# Tuning a nanobody against a translation initiation factor

The target is a translation initiation factor from Bacteroidota, or possibly one domain of it.

Target sequence: MKKRPPSGMGGLVYSTNRATTTASNPATLPPQQQDLRIHLDRLKGNKEVTRIVGFVGKEADLEDLGRTLKSKCGVGGNTKDGVILLQGDHRDKVLAFIEKAKRRRQTRAPTA

Its site combines helical surfaces, which carry acidic, nonpolar and lysine side chains, with a proline-containing loop and an arginine-rich tail. The binder is a nanobody that meets this site with its three CDR loops and its framework.

Starting nanobody: EVQLVESGGGLVQAGGSLRLSCVASGITLGEVMQAWYRQPPGNERDWVATIFFGSTFYADSVKGRFTVSRDNAKNTLYLQMNSLEPEDTATYYCWDLFRGIWGQGTLVTVSS

Predicted starting complex, target first:
């Protein structure tokens, strides 16, 4: 179900002066301010899905992130409603990718 | 095969401007994220600016003076540096998140 809120209809009074589009395209937060959370969901038939939630930003950026993670992990997946799903268990790869995006400092001398 | 090459560094007096370029080969810029870092003499590489999808972010010390941009037709990342200060003296590196690669760096020296 993609478009019907469950309830709350009827003759709701208008907030007259506030044309509120609360579902605007929020500005994408910098990577260091994203609080992405990575979950593993286990489905029937021993199938697993990695689920990434918590992205704050434009829908196009979320779709690009989903596409990037699918490419990085070499798997299929889906992106919608603030959630990225990847086939299989890729929590470690996703975590490593996210941690690289948040890095602020790089020591040159000690090892790579 | 995949390579980032910075250019445009040099000696400039305080208050001056420089534009750095980072040309990519073997990879198409415009994926999730690229950034500029700098390494002052004797110090760690510090973050300078990020282009993250269609959004840009800057370290406090350069905000308002530096601008990061990307030209997809030329596969090039730019850093425009205005109102340069001696504290901006460093080797500047570009970085690409998807491949995890750095350029070789270009030296910027700001004299007082």
């Amino acid at each position: 179900m993609k478009k019907r809120p469950p309830s709350g209809m009827g003759g709701l009074v208008y907030s007259t002066n506030r044309a509120t589009t609360t579902a605007s395209n929020p500005a994408t937060l910098p990577p260091q301010q994203q609080d992405l959370r990575i979950h593993l969901d286990r489905l029937k038939g021993n199938k697993e899905v990695t689920r990434i939630v918590g992205f704050v930003g434009k829908e196009a950026d979320l779709e690009d992130l989903g596409r990037t993670l699918k490419s990085k992990c070499g798997v299929g997946g889906n992106t919608k409603d603030g959630v990225i799903l990847l086939q299989g268990d890729h929590r470690d790869k996703v975590l490593a990718f996210i941690e690289k995006a948040k890095r602020r400092r790089q020591t040159r001398a000690p090892t790579a | 095969e995949v390579q980032l090459v910075e250019s445009g560094g040099g000696l400039v007096q305080a208050g001056g401007s420089l534009r750095l370029s980072c040309v990519a080969s073997g990879i198409t810029l415009g994926e999730v994220m690229q950034a500029w870092y700098r390494q002052p003499p004797g110090n760690e590489r510090d973050w300078v600016a990020t282009i993250f999808f269609g959004s840009t972010f800057y370290a406090d010390s350069v905000k308002g003076r530096f601008t990061v941009s990307r030209d997809n037709a030329k596969n090039t990342l730019y850093l425009q540096m205005n109102s340069l200060e001696p504290e901006d003296t460093a080797t500047y590196y570009c970085w690409d998140l998807f491949r995890g690669i750095w350029g070789q760096g270009t030296l910027v020296t700001v004299s007082s």

Structures and binding outcomes here all come from computation, not experiment. Numbering runs sequentially along each chain and follows no antibody scheme. Each step makes substitutions in the reference, the best nanobody so far.

## Step 1: Phe53 to Arg

Phe53 in CDR2 rests against target Asp61, Asp64 and Leu65. Does arginine suit these neighbors?

The variant ranks far lower, with no reliable placement on the target. Arginine could pair with the aspartates, but the ring's nonpolar packing may matter more.

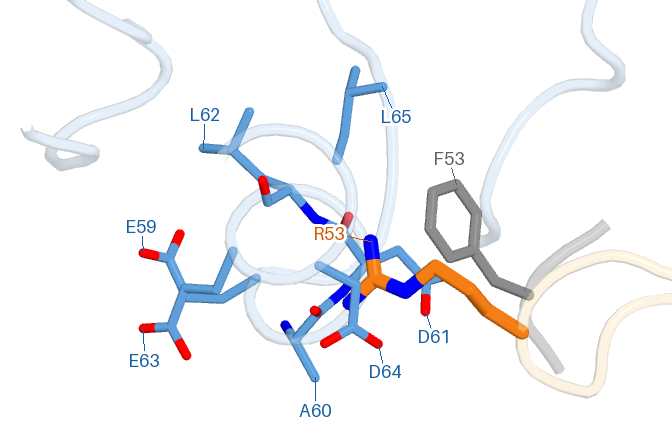
Phe53 to Arg, overlaid on the reference pose near target Asp61, Asp64 and Leu65, with the old side chain gray, the new orange and the target blue. In every panel, a dashed line is a polar contact in that particular model; a bond that most other predictions lack is treated as absent in the text.

## Step 2: Val32 to His, Phe98 to Tyr

Val32 in CDR1 touches target Thr68. Phe98 in CDR3 lies against target Thr68, Ser71 and Lys72, and its backbone hydrogen-bonds to that lysine. What do larger, more polar side chains do here?

Computed binding goes down steeply, and the pose becomes uncertain. Crowding around Thr68 is possible, though neither substitution is isolated.

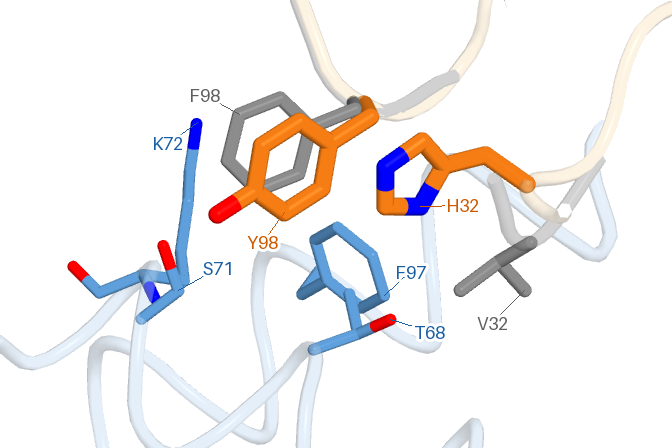
Val32 to His and Phe98 to Tyr, overlaid on the reference pose beside target Thr68, Ser71 and Lys72.

## Step 3: Phe57 to Tyr, Phe98 to His

Phe57 in CDR2 covers target Leu29, Pro30 and Pro31, while Phe98 meets the Thr68 helix. How does making both rings more polar play out?

The predicted effect is strongly negative. No dependable complex emerges, so contacts cannot explain the drop.

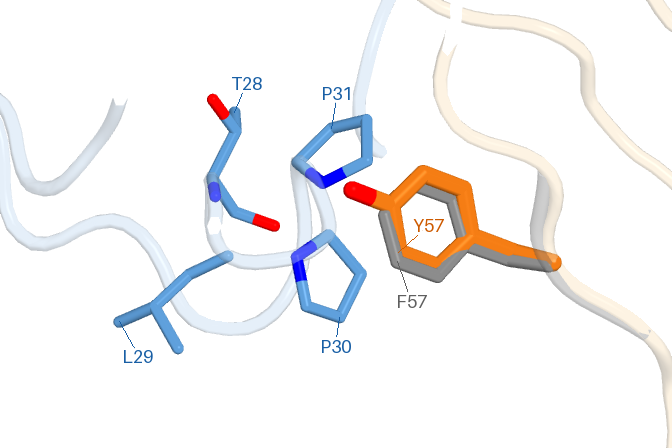
Phe57 to Tyr, overlaid on the reference pose by target Thr28 through Pro31.

## Step 4: Thr56 to Pro, Phe57 to Tyr

Thr56 has no lasting target contact, but adjoins Phe57 and its packing on target Leu29 through Pro31. What follows when proline accompanies the tyrosine?

The modelled interaction gets much weaker, without a settled pose. Proline restricts the backbone, but its share in the result is unclear.

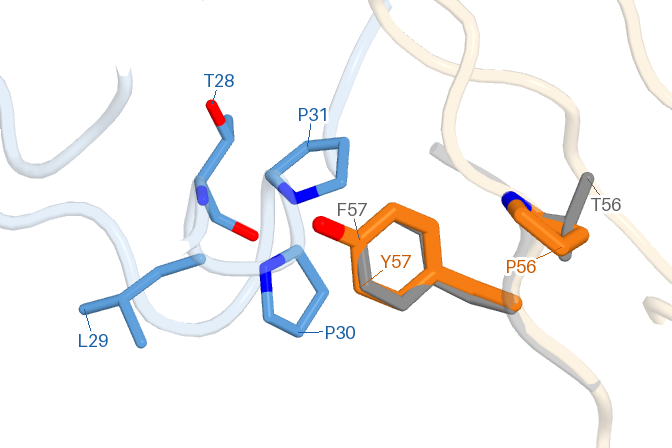
Thr56 to Pro and Phe57 to Tyr, overlaid on the reference pose near target Thr28 through Pro31.

## Step 5: Thr56 to Pro

How does proline fare alone at this noncontacting CDR2 position?

It ranks lower. Pro56 also stays clear of the target, while framework Tyr37 gains contact with target Gln106. Neither observation accounts for the decline.

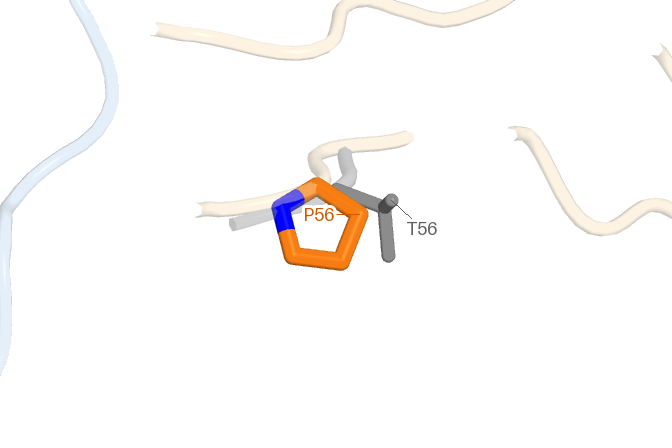
Thr56 to Pro, with no target residue near enough to draw.

## Step 6: Gly30 to Ser, Phe57 to Tyr

Gly30 in CDR1 makes no consistent contact, and Phe57 sits on target Leu29 through Pro31. What does adding a hydroxyl at each position do?

Computed binding goes down sharply, leaving no trustworthy pose. Tyr57 recurs in these losses, but has always had a partner, so the cause stays open.

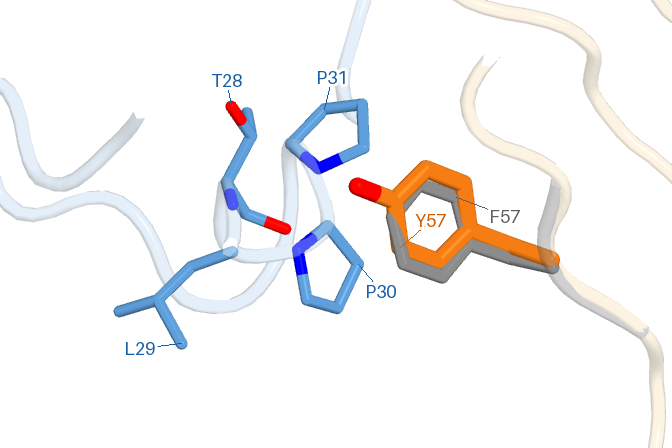
Phe57 to Tyr, overlaid on the reference pose alongside target Thr28 through Pro31.

## Step 7: Leu97 to Tyr

The nanobody's Leu97, in CDR3, nestles against target Phe97, Lys100 and Ala101. Does an aromatic ring fit here?

The predicted effect is heavily negative, and placement is unreliable. Tyrosine may be too bulky or polar for a spot that leucine fills.

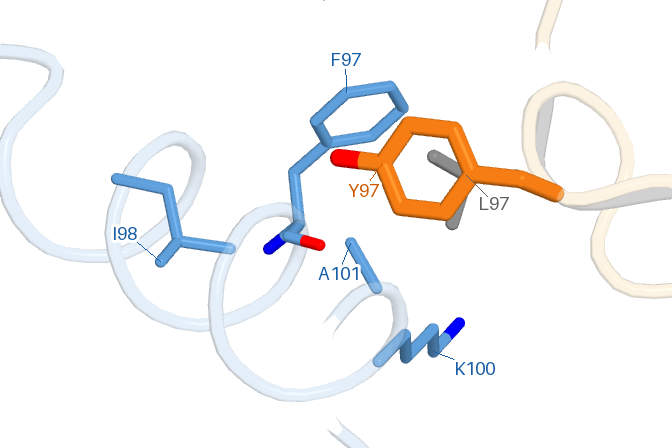
Leu97 to Tyr, overlaid on the reference pose against target Phe97, Lys100 and Ala101.

## Step 8: Phe52 to Ile, Ser55 to Lys

In CDR2, Phe52 contacts target Thr28, Pro30 and Pro31, and Ser55 grazes target Thr28. How do a branched side chain and a positive charge compare?

The pair ranks much lower and finds no convincing pose. Aromatic rings pack well on prolines, so losing one may hurt, but the lysine could also be responsible.

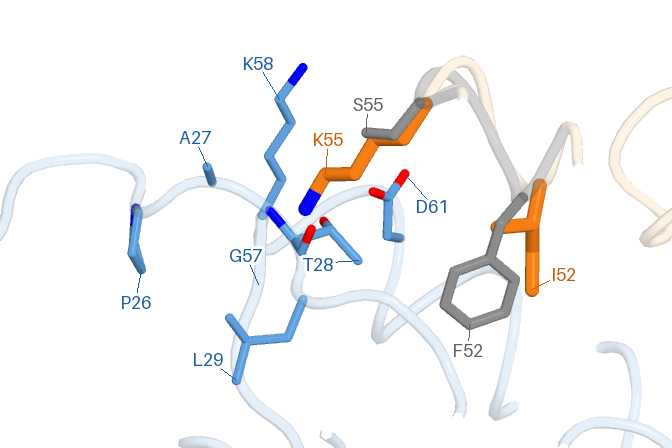
Phe52 to Ile and Ser55 to Lys, overlaid on the reference pose near target Thr28, Lys58 and Asp61.

## Step 9: Val32 to Trp, Leu97 to Val

Val32 meets target Thr68, and Leu97 meets target Phe97, Lys100 and Ala101. What happens if one grows while the other shrinks?

The modelled interaction gets far weaker, and the arrangement is uncertain. Tryptophan might crowd the helix, or valine might leave a gap.

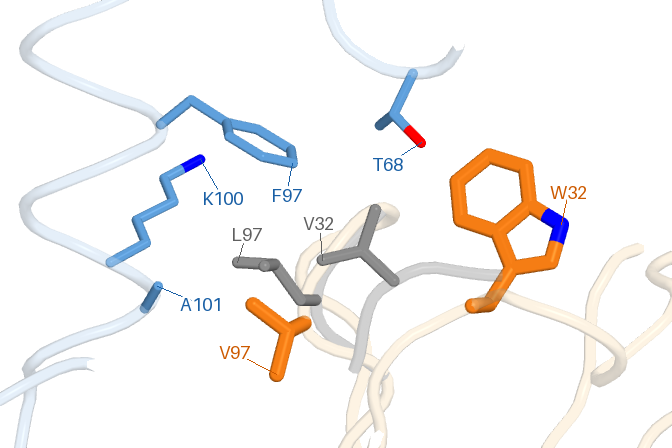
Val32 to Trp and Leu97 to Val, overlaid on the reference pose by target Thr68, Phe97 and Ala101.

## Step 10: Met33 to Trp, Phe52 to Tyr

Met33 in CDR1 touches target Pro31 and Ala101, sharing that proline with Phe52. How does this patch respond to more bulk?

Computed binding goes down a long way, with no secure pose. Overfilling is plausible, though it cannot be pinned on either substitution.

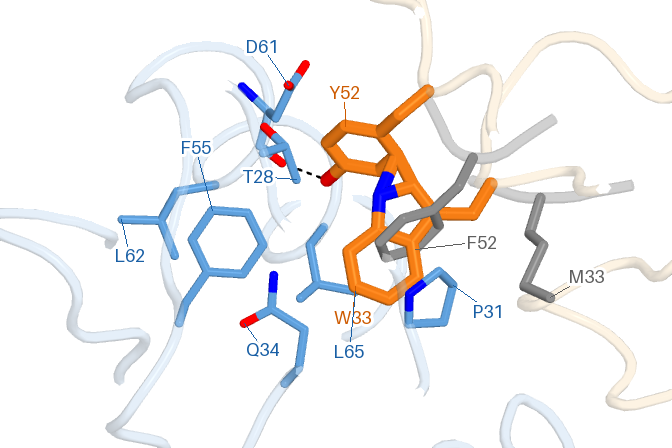
Met33 to Trp and Phe52 to Tyr near target Pro31, Gln34, Phe55 and Leu65.

## Step 11: Ser55 to Ala

Ser55 only brushes target Thr28. Does its hydroxyl matter?

The variant ranks far lower and lacks a reliable pose. So faint a contact does not explain this; serine may instead support the CDR2 turn.

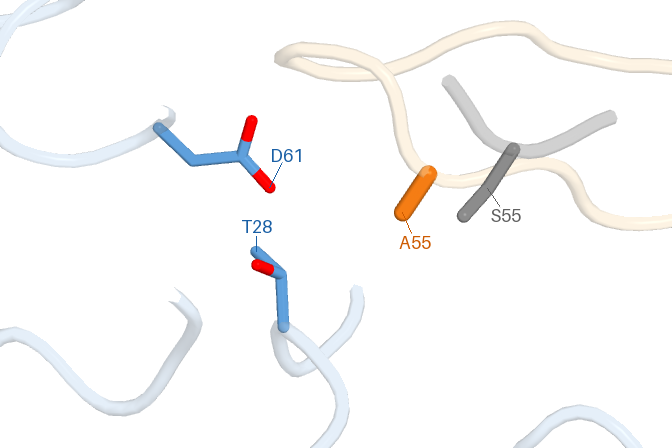
Ser55 to Ala near target Thr28 and Asp61.

## Step 12: Phe57 to Tyr, Gly100 to Asp

Phe57 lies over target Leu29 through Pro31, while Gly100 in CDR3 has no stable contact. What comes of pairing the tyrosine with an acid?

Computed binding goes up, and this becomes the reference. Asp100 packs against target Lys100 and forms a salt bridge with it. Tyr57 keeps target Pro30 and hydrogen-bonds to the Thr28 backbone. Nanobody Val32 also reaches target Leu65, while nanobody Glu31 pairs with target Arg67 but sits near the like-charged Asp64.

Given Tyr57's earlier showings, the Asp100 salt bridge is an appealing explanation, but it is never tested alone.

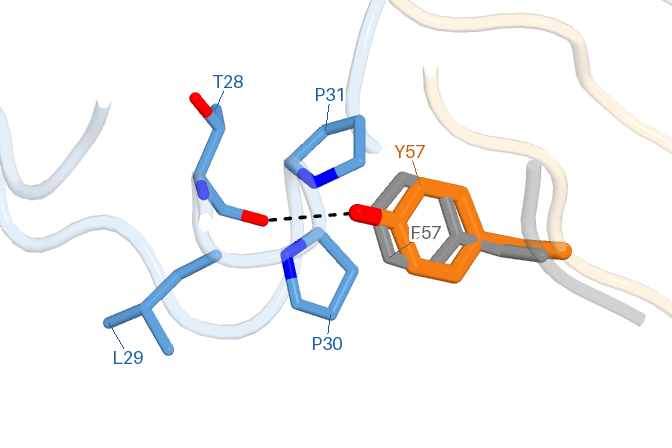
Phe57 to Tyr beside target Thr28, Leu29, Pro30 and Pro31.

## Step 13: Phe53 to Arg, Leu97 to Tyr

Phe53 now touches target Phe55 as well as Asp61, Asp64 and Leu65. Leu97 still contacts target Phe97, Lys100 and Ala101. Does the new background change how these substitutions behave?

The predicted effect is again very negative, with no credible pose. This agrees with their separate tests and suggests that the original nonpolar packing matters.

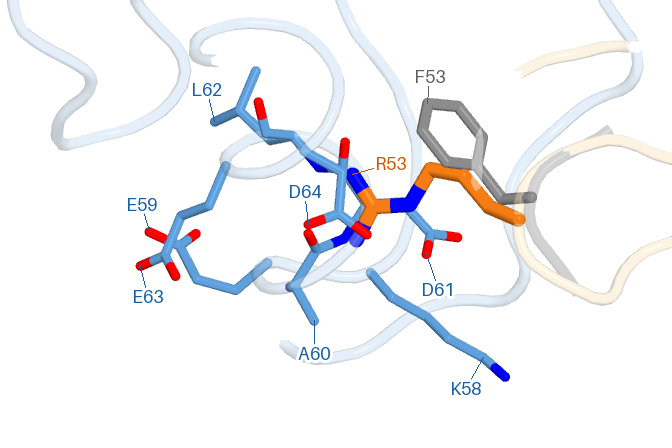
Phe53 to Arg, overlaid on the reference pose near target Asp61 and Asp64.

## Step 14: Phe98 to Leu

Phe98 still lies along target Thr68, Ser71 and Lys72, with a backbone hydrogen bond to the lysine. Can leucine stand in for it?

The modelled interaction gets much weaker. Leu98 only skims target Thr68, Lys72 and Phe97, the hydrogen bond disappears, and nanobody Val32 loses target Leu65. A flat ring probably fits this surface better than a branched chain.

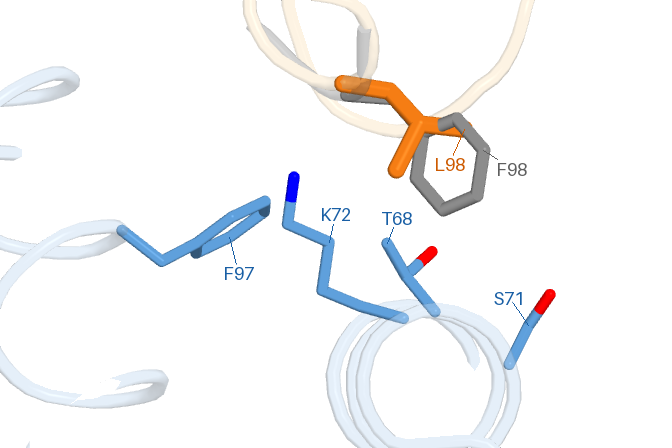
Phe98 to Leu near target Thr68, Ser71, Lys72 and Phe97.

## Step 15: Glu31 to Pro, Thr56 to Pro

Glu31 in CDR1 forms a salt bridge with target Arg67 but lies near target Asp64; Thr56 remains out of contact. What do two prolines bring?

The variant ranks higher and takes over as the reference. The nanobody's Pro31 packs against target Asp64, Pro56 stays out of contact, and Tyr57 picks up target Pro31. Relief of charge repulsion may outweigh the lost salt bridge. Pro56 alone ranked lower, which points toward position 31, although that test used a different background.

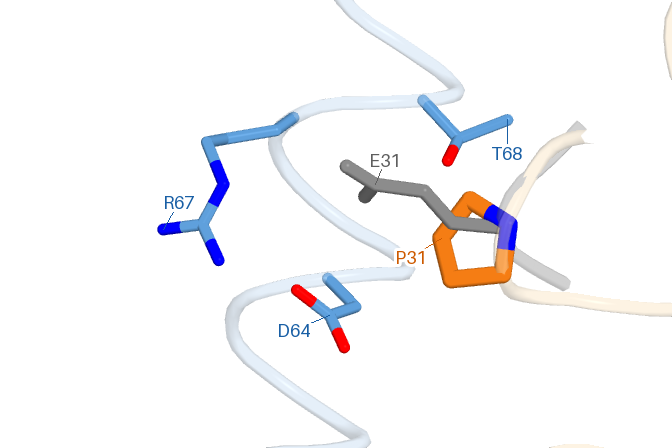
Glu31 to Pro next to target Asp64, Arg67 and Thr68.

## Step 16: Phe98 to His

Phe98 retains its contacts with target Thr68, Ser71 and Lys72. How does a smaller, polar ring do on its own?

The predicted effect is positive, and the substitution stays. His98 preserves the Thr68 packing and the backbone bond to Lys72, and adds a hydrogen bond to Ser71, although nanobody Phe53 loses target Asp64. A compact ring that can hydrogen-bond seems to suit this partly polar surface. His98 with Tyr57 ranked far lower in step 3, so the benefit apparently depends on the rest of the design.

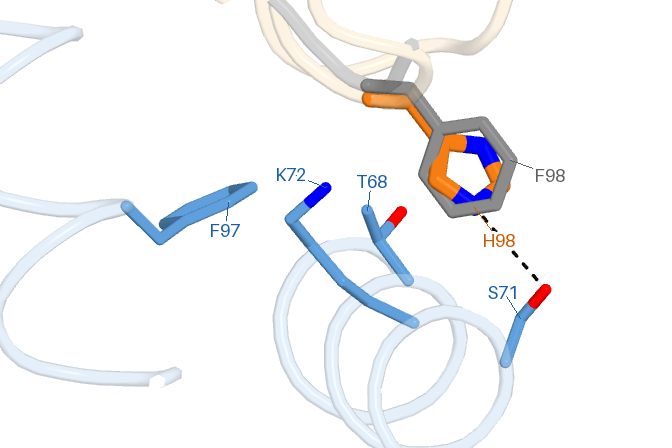
Phe98 to His beside target Thr68, Ser71, Lys72 and Phe97.

## The resulting nanobody

The best design carries Glu31 to Pro, Thr56 to Pro, Phe57 to Tyr, Phe98 to His and Gly100 to Asp. It ranks far higher than the start, and its interface is predicted with confidence.

Final nanobody: EVQLVESGGGLVQAGGSLRLSCVASGITLGPVMQAWYRQPPGNERDWVATIFFGSPYYADSVKGRFTVSRDNAKNTLYLQMNSLEPEDTATYYCWDLHRDIWGQGTLVTVSS

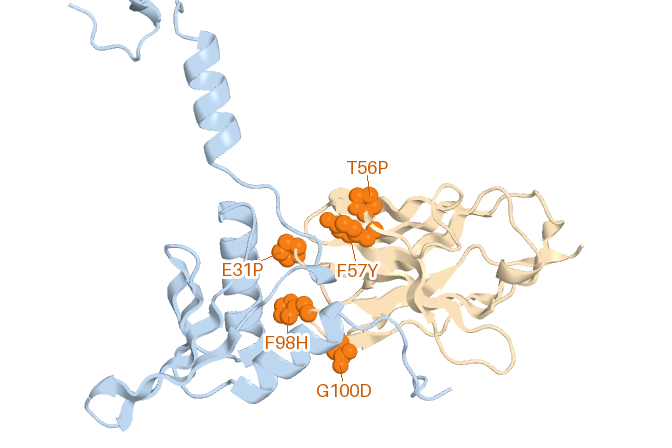
The final complex, with the target pale blue, the nanobody pale orange and the changed side chains as orange spheres.

## What the predictions favor

The predictions favor nonpolar packing from nanobody Val32, Met33, Phe53 and Leu97, against target Leu65, Thr68, Phe97 and Ala101. Aromatic rings at nanobody positions 52 and 57 cover target Pro30 and Pro31. Tyr57's hydrogen bond is absent from the final model, so its packing looks the more durable feature.

Among polar contacts, the best design offers His98 to target Ser71 and Asp100 to target Lys100, and places an uncharged proline by target Asp64. Its framework, never varied, holds the tail: Glu44 and Asp46 pair with target Arg105, while Tyr37, Arg45 and Trp47 hydrogen-bond to the target backbone.

In the nanobody, the predictions argue against Arg53, Tyr97, Leu98 and Ala55 and, less conclusively, against extra bulk at positions 32 and 33. Pro56, Tyr57 and His98 each appear in both lower- and higher-ranking variants, so they are best judged together with the residues that accompany them.